Side-chain requirements of a minibinder against a GIY-YIG domain protein

The surface covered by the binder was largely helical, comprising a stretch rich in lysine and tyrosine, a helix with exposed valine and isoleucine, and an adjoining loop. It belonged to a GIY-YIG domain-containing protein from the Microgenomates group. All structures and outcomes described here were computed, and none was measured in an experiment.

Target sequence, possibly a single domain of the protein: MPFFIYILRTSSNTLYVGQTNNLEKRLKEHRKSSLKSAKYLRYFSSFALVYSEKYQTRKEAVTREIQLKSWTKAKKEALVNSKSTLSNQKAPRGK

Starting minibinder, 84 residues: QNFSEKELKIIFLAIKTALKNDDKKSLKKLKKIAKKFSEKERDIMYIFGHKYLKNDPDLYFGFSDFMDQAQFEAEEEAEAEAQQ

This is the structural model for those sequences.
């Protein structure tokens, strides 16, 4: 079962980091403003998927999610811009 | 900010308790602290969240959302100041 981390760009040009085992379902939840959606995203008129990584284990995905959530916006922007948008499926190296 | 890991754990437990009790007054004060966390401090806080809330996904979601909101508000305030 694959695990994903992803980055959304909001209509206010902020970056949101999330983790899921079903990326399409999770994005659908965010767009519907359900109870399972991040409250922060409910304040924006739109958002777009700008980056993702796929992992074979939850531990790898959680480790990466923690790292990305802790980064400044500038570091997240550098990652998004350097790797091209959409589907970077490579597992990261450990920190 | 230069909180030790021990101090960060105390802050984490305060956030956890405030979330469990829906203590909005405490959460408002704690958010002011969280908005000033460095990258390293946020890393440690998310580690605590994954470690200590792994068996309570609703509370983990609330914690993660609290941390995300604090960071986004701090970044928006800094950006607004730079444009004034």
């Amino acid at each position: 079962m694959p695990f994903f981390i992803y980055i959304l760009r909001t209509s206010s040009n902020t970056l949101y980091v999330g983790q899921t085992n079903n990326l399409e379902k999770r994005l659908k939840e965010h767009r519907k403003s359900s109870l399972k959606s991040a409250k922060y995203l409910r304040y924006f008129s739109s958002f777009a998927l700008v980056y993702s990584e796929k992992y074979q284990t939850r531990k790898e995905a959680v480790t990466r999610e923690i790292q990305l959530k802790s980064w400044t916006k500038a570091k997240k922007e550098a990652l998004v811009n350097s790797k091209s948008t959409l589907s970077n499926q490579k597992a990261p190296r450990g920190k | 900010q230069n909180f030790s890991e021990k101090e960060l754990k105390i802050i984490f437990l305060a956030i956890k308790t405030a979330l469990k009790n829906d203590d909005k007054k405490s959460l408002k004060k704690l958010k002011k602290i969280a908005k000033k966390f460095s990258e390293k401090e946020r890393d440690i806080m998310y580690i605590f969240g994954h470690k200590y809330l792994k068996n309570d996904p609703d509370l983990y979601f609330g914690f993660s959302d609290f941390m995300d909101q604090a960071q986004f508000e701090a970044e928006e305030e800094a950006e607004a100041e730079a444009q004034q």

The binder met this surface with helices 3 and 4. Its Tyr46, Ile47 and His50 gathered around target Ile66, while helix 4 ran past target Lys39 and Tyr40. Each variant was compared with the template, the best design up to that point.

(1) Mutating glutamine 69 to phenylalanine in helix 4 was predicted to be strongly beneficial. The glutamine had only grazed target Lys39 and Tyr40, whereas the ring lay against both and reached Tyr43. These tyrosines and the lysine's hydrocarbon stem probably offered a good seat for a large nonpolar group. This variant became the template.

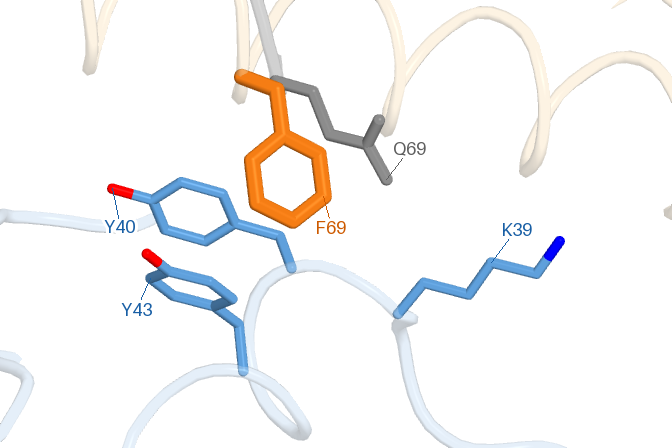
Glutamine 69 (gray) to phenylalanine (orange), with target Lys39, Tyr40 and Tyr43 in blue. Dashes in these pictures mark polar contacts in a single prediction; only those that persist from model to model count as bonds in the text.

(2) Changing phenylalanine 61 to glutamate, also in helix 4, gave a far better predicted binder. A marginal contact with target Arg26 became a salt bridge, and the glutamate rested against target Ala38 and hydrogen-bonded to its backbone. A polar partner apparently suited the arginine better than a ring did, and the mutation was carried forward.

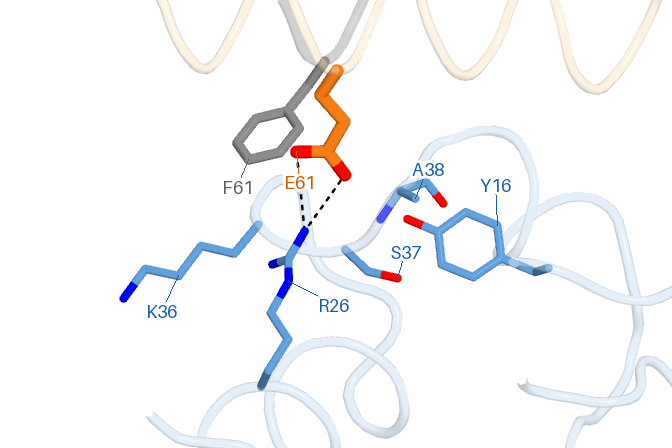
Phenylalanine 61 to glutamate, near target Arg26, Ser37 and Ala38.

(3) Arginine 42 to glycine, in helix 3, was predicted to be strongly deleterious. The arginine had leaned on target Ser70 and hydrogen-bonded to its backbone. Binder Gly42 and Asp43 both formed hydrogen bonds to that serine, so the cost may have come from lost side-chain packing and glycine's tendency to destabilize helices.

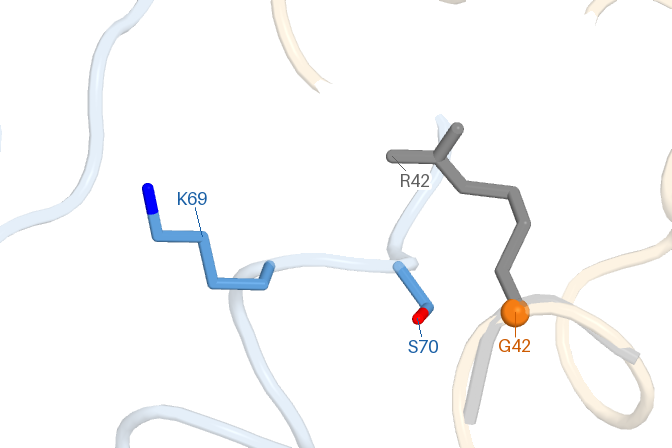
Arginine 42 to glycine, beside target Lys69 and Ser70.

(4) The neighbouring mutation, aspartate 43 to valine, was predicted to be neutral. Aspartate had skirted target Ile66, Gln67 and Ser70, and valine sat more closely against Ser70. This peripheral contact seemed to add little, and the template was unchanged.

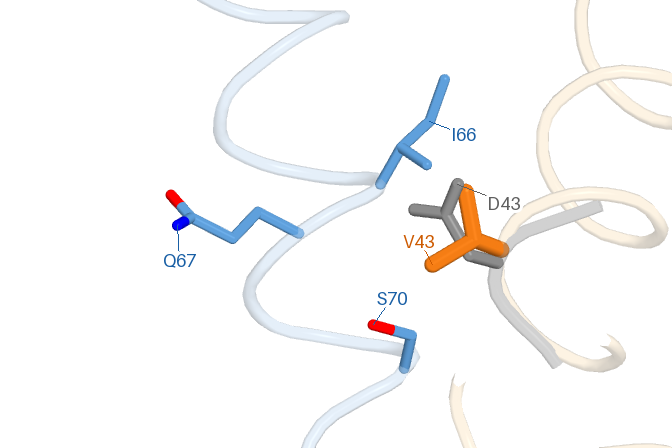
Aspartate 43 to valine, with target Ile66, Gln67 and Ser70.

(5) Mutating histidine 50 to leucine in helix 3 produced a far poorer predicted binder. Leucine preserved the contacts with target Val62 and Ile66 but could not replace the hydrogen bond to target Glu65, and binder Ile47 lost its contact with Ile66. The site appeared to need a polar group as well as bulk.

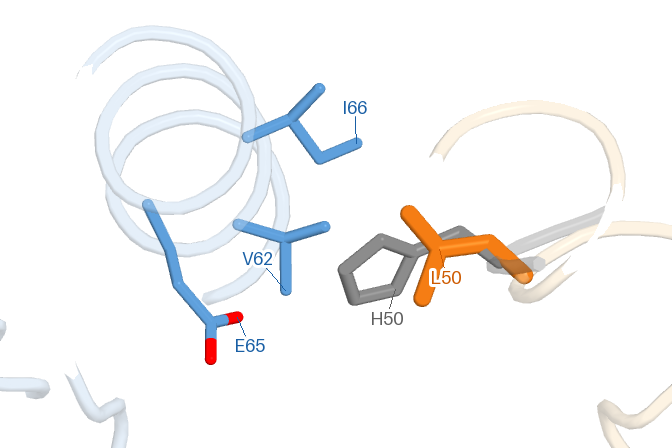
Histidine 50 to leucine, facing target Val62, Glu65 and Ile66.

(6) For glutamate 39 to methionine, in helix 3, the predicted effect was strongly deleterious. Glutamate had nestled against target Ser70, Trp71 and Lys75, forming a salt bridge with the lysine. The variant could not be placed reliably on the target, so loss of that charge pair remained only a plausible explanation.

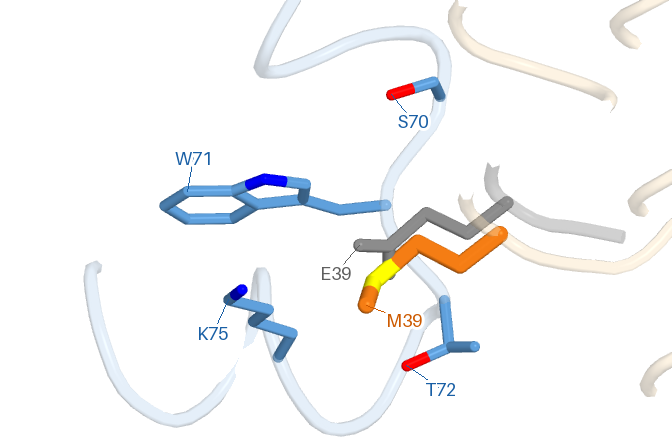
Glutamate 39 to methionine, with target Ser70, Trp71 and Lys75.

(7) Glutamate 39 to lysine also gave a much poorer predicted binder. Of the glutamate's partners, only target Ser70 remained, and elsewhere binder Lys31 came close to the like-charged target Lys39. Together with the methionine result, this suggested that an acid was important opposite target Lys75.

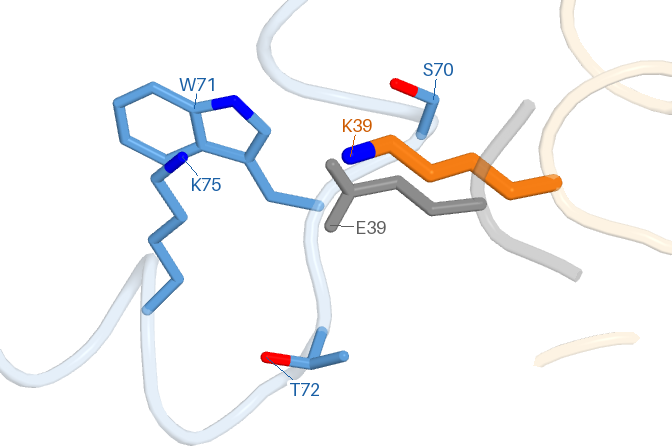
Glutamate 39 to lysine, with target Ser70, Trp71 and Lys75.

(8) Changing aspartate 43 to histidine was predicted to be deleterious. The ring pressed against target Ile66 and Ser70, which aspartate had scarcely reached. The added contacts did not explain the decline.

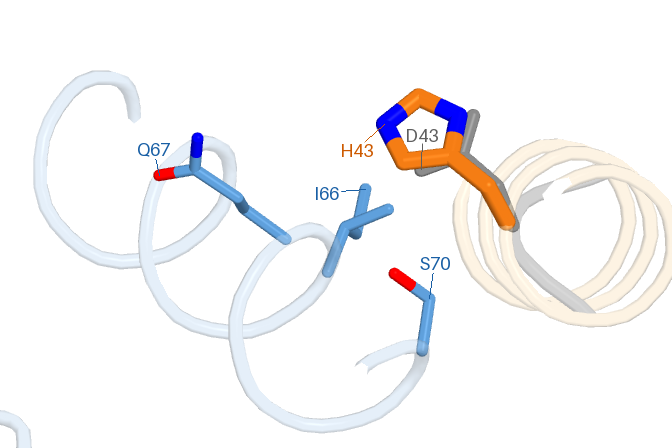
Aspartate 43 to histidine, beside target Ile66, Gln67 and Ser70.

(9) With phenylalanine 69 mutated to arginine, the design was a poorer predicted binder. Arginine retained contact with target Tyr40 but not Lys39 or Tyr43, and the salt bridge between binder Glu61 and target Arg26 disappeared. A flexible cation was probably a poor match for an aromatic patch bordered by lysine.

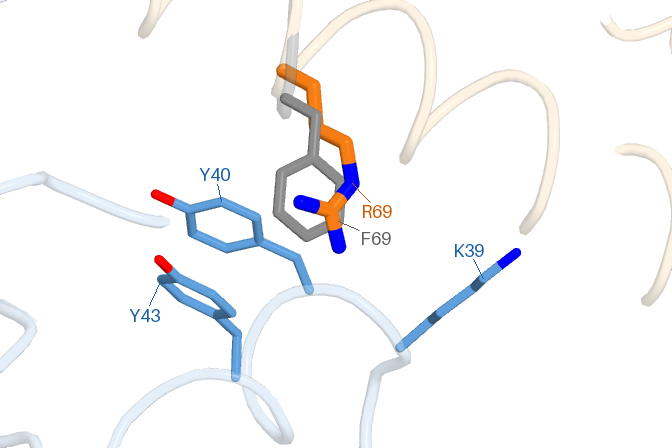
Phenylalanine 69 to arginine, near target Lys39, Tyr40 and Tyr43.

(10) Aspartate 68 to glutamine, in helix 4, was predicted to be beneficial. Aspartate had rested on target Tyr40, whereas glutamine lay against target Tyr16 and Lys69 and hydrogen-bonded to the backbone of Val17. Its longer amide side chain seemed suited to reaching this strand. Binder Tyr60 gained a hydrogen bond to target Lys69, and binder Asp65 exchanged its bond to the backbone of target Lys39 for one to Tyr16. The variant became the new template.

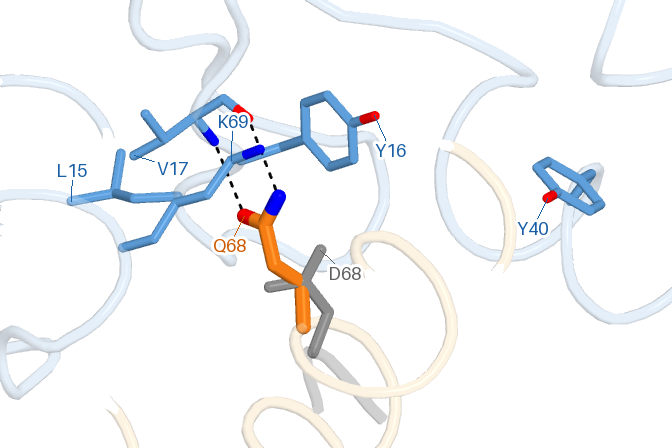
Aspartate 68 to glutamine, among target Tyr16, Val17, Tyr40 and Lys69.

(11) Mutating phenylalanine 69 to glutamate yielded a poorer predicted binder. In this template the ring touched target Tyr16, Lys39, Tyr40, Tyr43 and Phe44, while glutamate reached only Tyr40. With either charge disfavored, broad nonpolar contact was the likely contribution of this position.

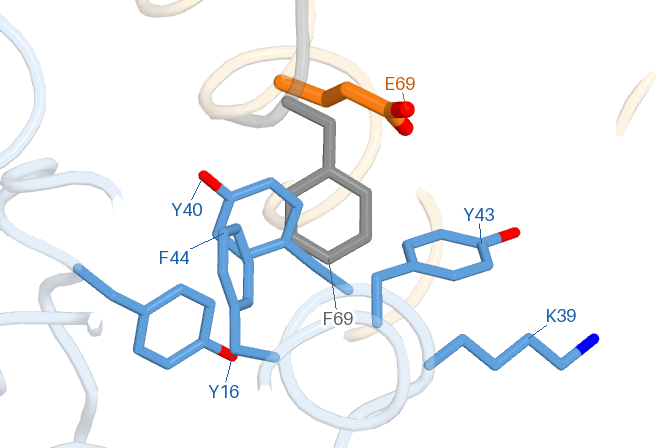
Phenylalanine 69 to glutamate, with target Tyr16, Lys39, Tyr40, Tyr43 and Phe44.

(12) One turn further along helix 4, phenylalanine 72 to valine was predicted to be deleterious. The ring had spanned Thr14, Leu15 and Tyr16 on the target strand, as well as target Tyr43. Valine kept only Thr14 and Tyr43, presumably because it was too short to cover the strand.

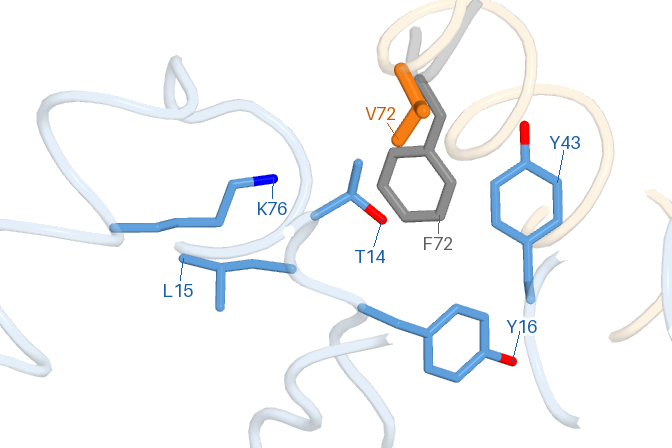
Phenylalanine 72 to valine, beside target Thr14, Leu15, Tyr16 and Tyr43.

(13) The phenylalanine 72 to glutamine variant was likewise a poorer predicted binder. Glutamine touched target Thr14 and hydrogen-bonded to Tyr40, but gave up Leu15, Tyr16 and Tyr43. The polar bond apparently did not compensate for the lost ring packing.

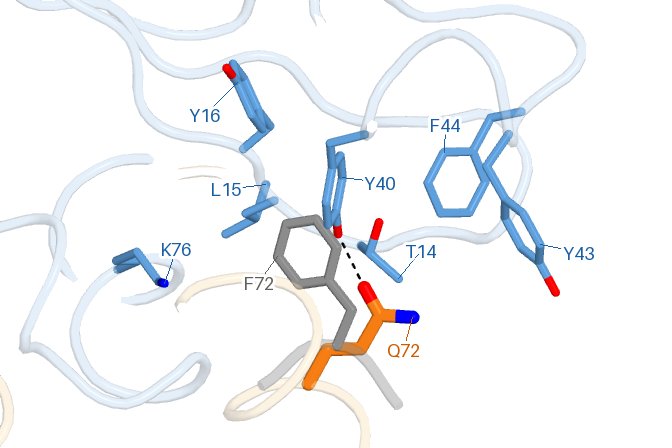
Phenylalanine 72 to glutamine, with target Thr14, Leu15, Tyr16, Tyr40 and Tyr43.

(14) Changing glutamate 61 to glutamine had a neutral predicted effect. Hydrogen bonds to target Tyr16 and Arg26 replaced the salt bridge with Arg26, suggesting that polar contact could serve here without a formal charge. The template kept its glutamate.

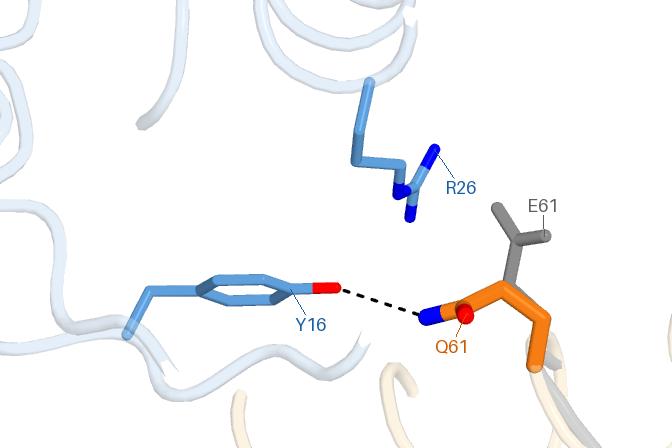
Glutamate 61 to glutamine, near target Tyr16 and Arg26.

(15) Phenylalanine 72 to tyrosine was predicted to be deleterious. The new ring kept target Thr14 and gained Phe44 but left Leu15, Tyr16 and Tyr43, while binder Phe69 lost contact with target Tyr16 and Lys39. Accommodating the hydroxyl may have displaced both binder rings, so aromatic character alone seemed insufficient.

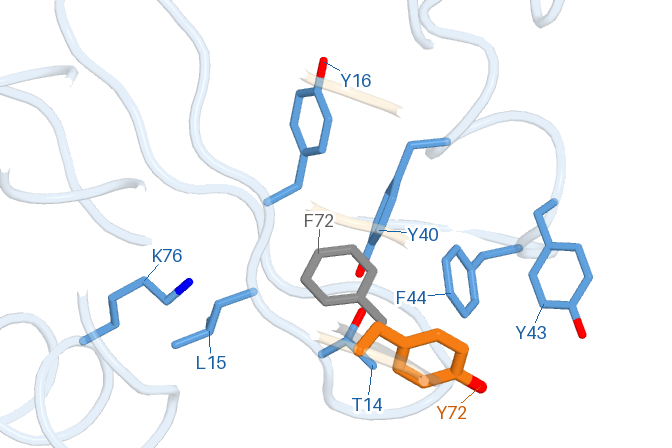
Phenylalanine 72 to tyrosine, among target Thr14, Leu15, Tyr16, Tyr43 and Phe44.

(16) Mutating glutamate 75 to tryptophan in helix 4 gave a far poorer predicted binder. Both side chains lay against target Lys73, although binder Tyr60 lost its hydrogen bond to target Lys69. Removing an acid near a lysine may have contributed, but the contacts did not account for so large an effect.

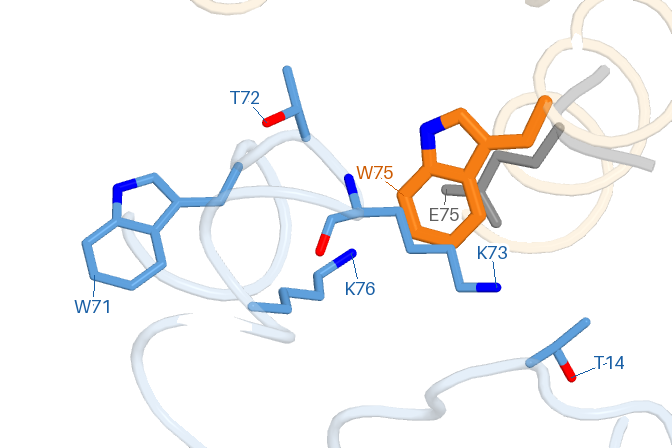
Glutamate 75 to tryptophan, with target Trp71, Thr72, Lys73 and Lys76.

The best design overall was variant 10, which combined glutamine 69 to phenylalanine, phenylalanine 61 to glutamate and aspartate 68 to glutamine. It was a far better predicted binder than the starting design, and its interface was modelled with confidence.

Final sequence: QNFSEKELKIIFLAIKTALKNDDKKSLKKLKKIAKKFSEKERDIMYIFGHKYLKNDPDLYEGFSDFMQFAQFEAEEEAEAEAQQ

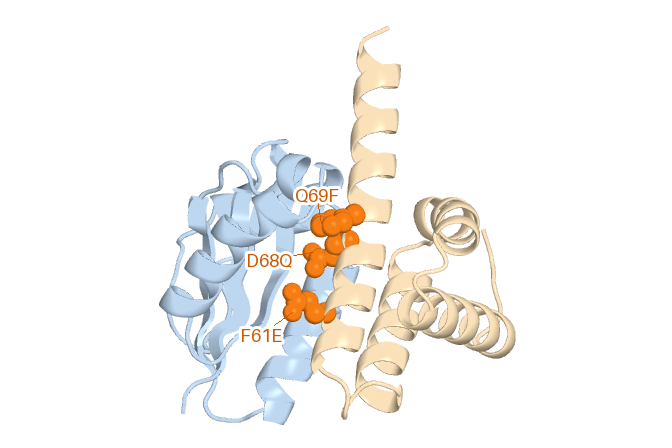
The final complex, with the target in pale blue, the binder in pale orange and the side chains that differ from the start as orange spheres.

On binder helix 4, the predictions favored phenylalanine at positions 69 and 72, covering the target's aromatic patch and adjacent strand. Beside these rings they favored glutamine at 68, reaching the backbone of target Val17, and glutamate or glutamine at 61, facing target Arg26. On helix 3 they favored keeping Glu39 opposite target Lys75, Arg42 against target Ser70, and His50 where it could both cover target Val62 and Ile66 and hydrogen-bond to Glu65. Binder position 43 tolerated aspartate or valine.

The binder changes that the predictions disfavored were loss of the acid at 39, glycine at 42, histidine at 43, leucine at 50, a charge at 69, a smaller or more polar residue at 72, and tryptophan in place of glutamate at 75. Overall, the modelled target preferred nonpolar rings on its aromatic patch, with acidic or hydrogen-bonding partners for the charged residues around it.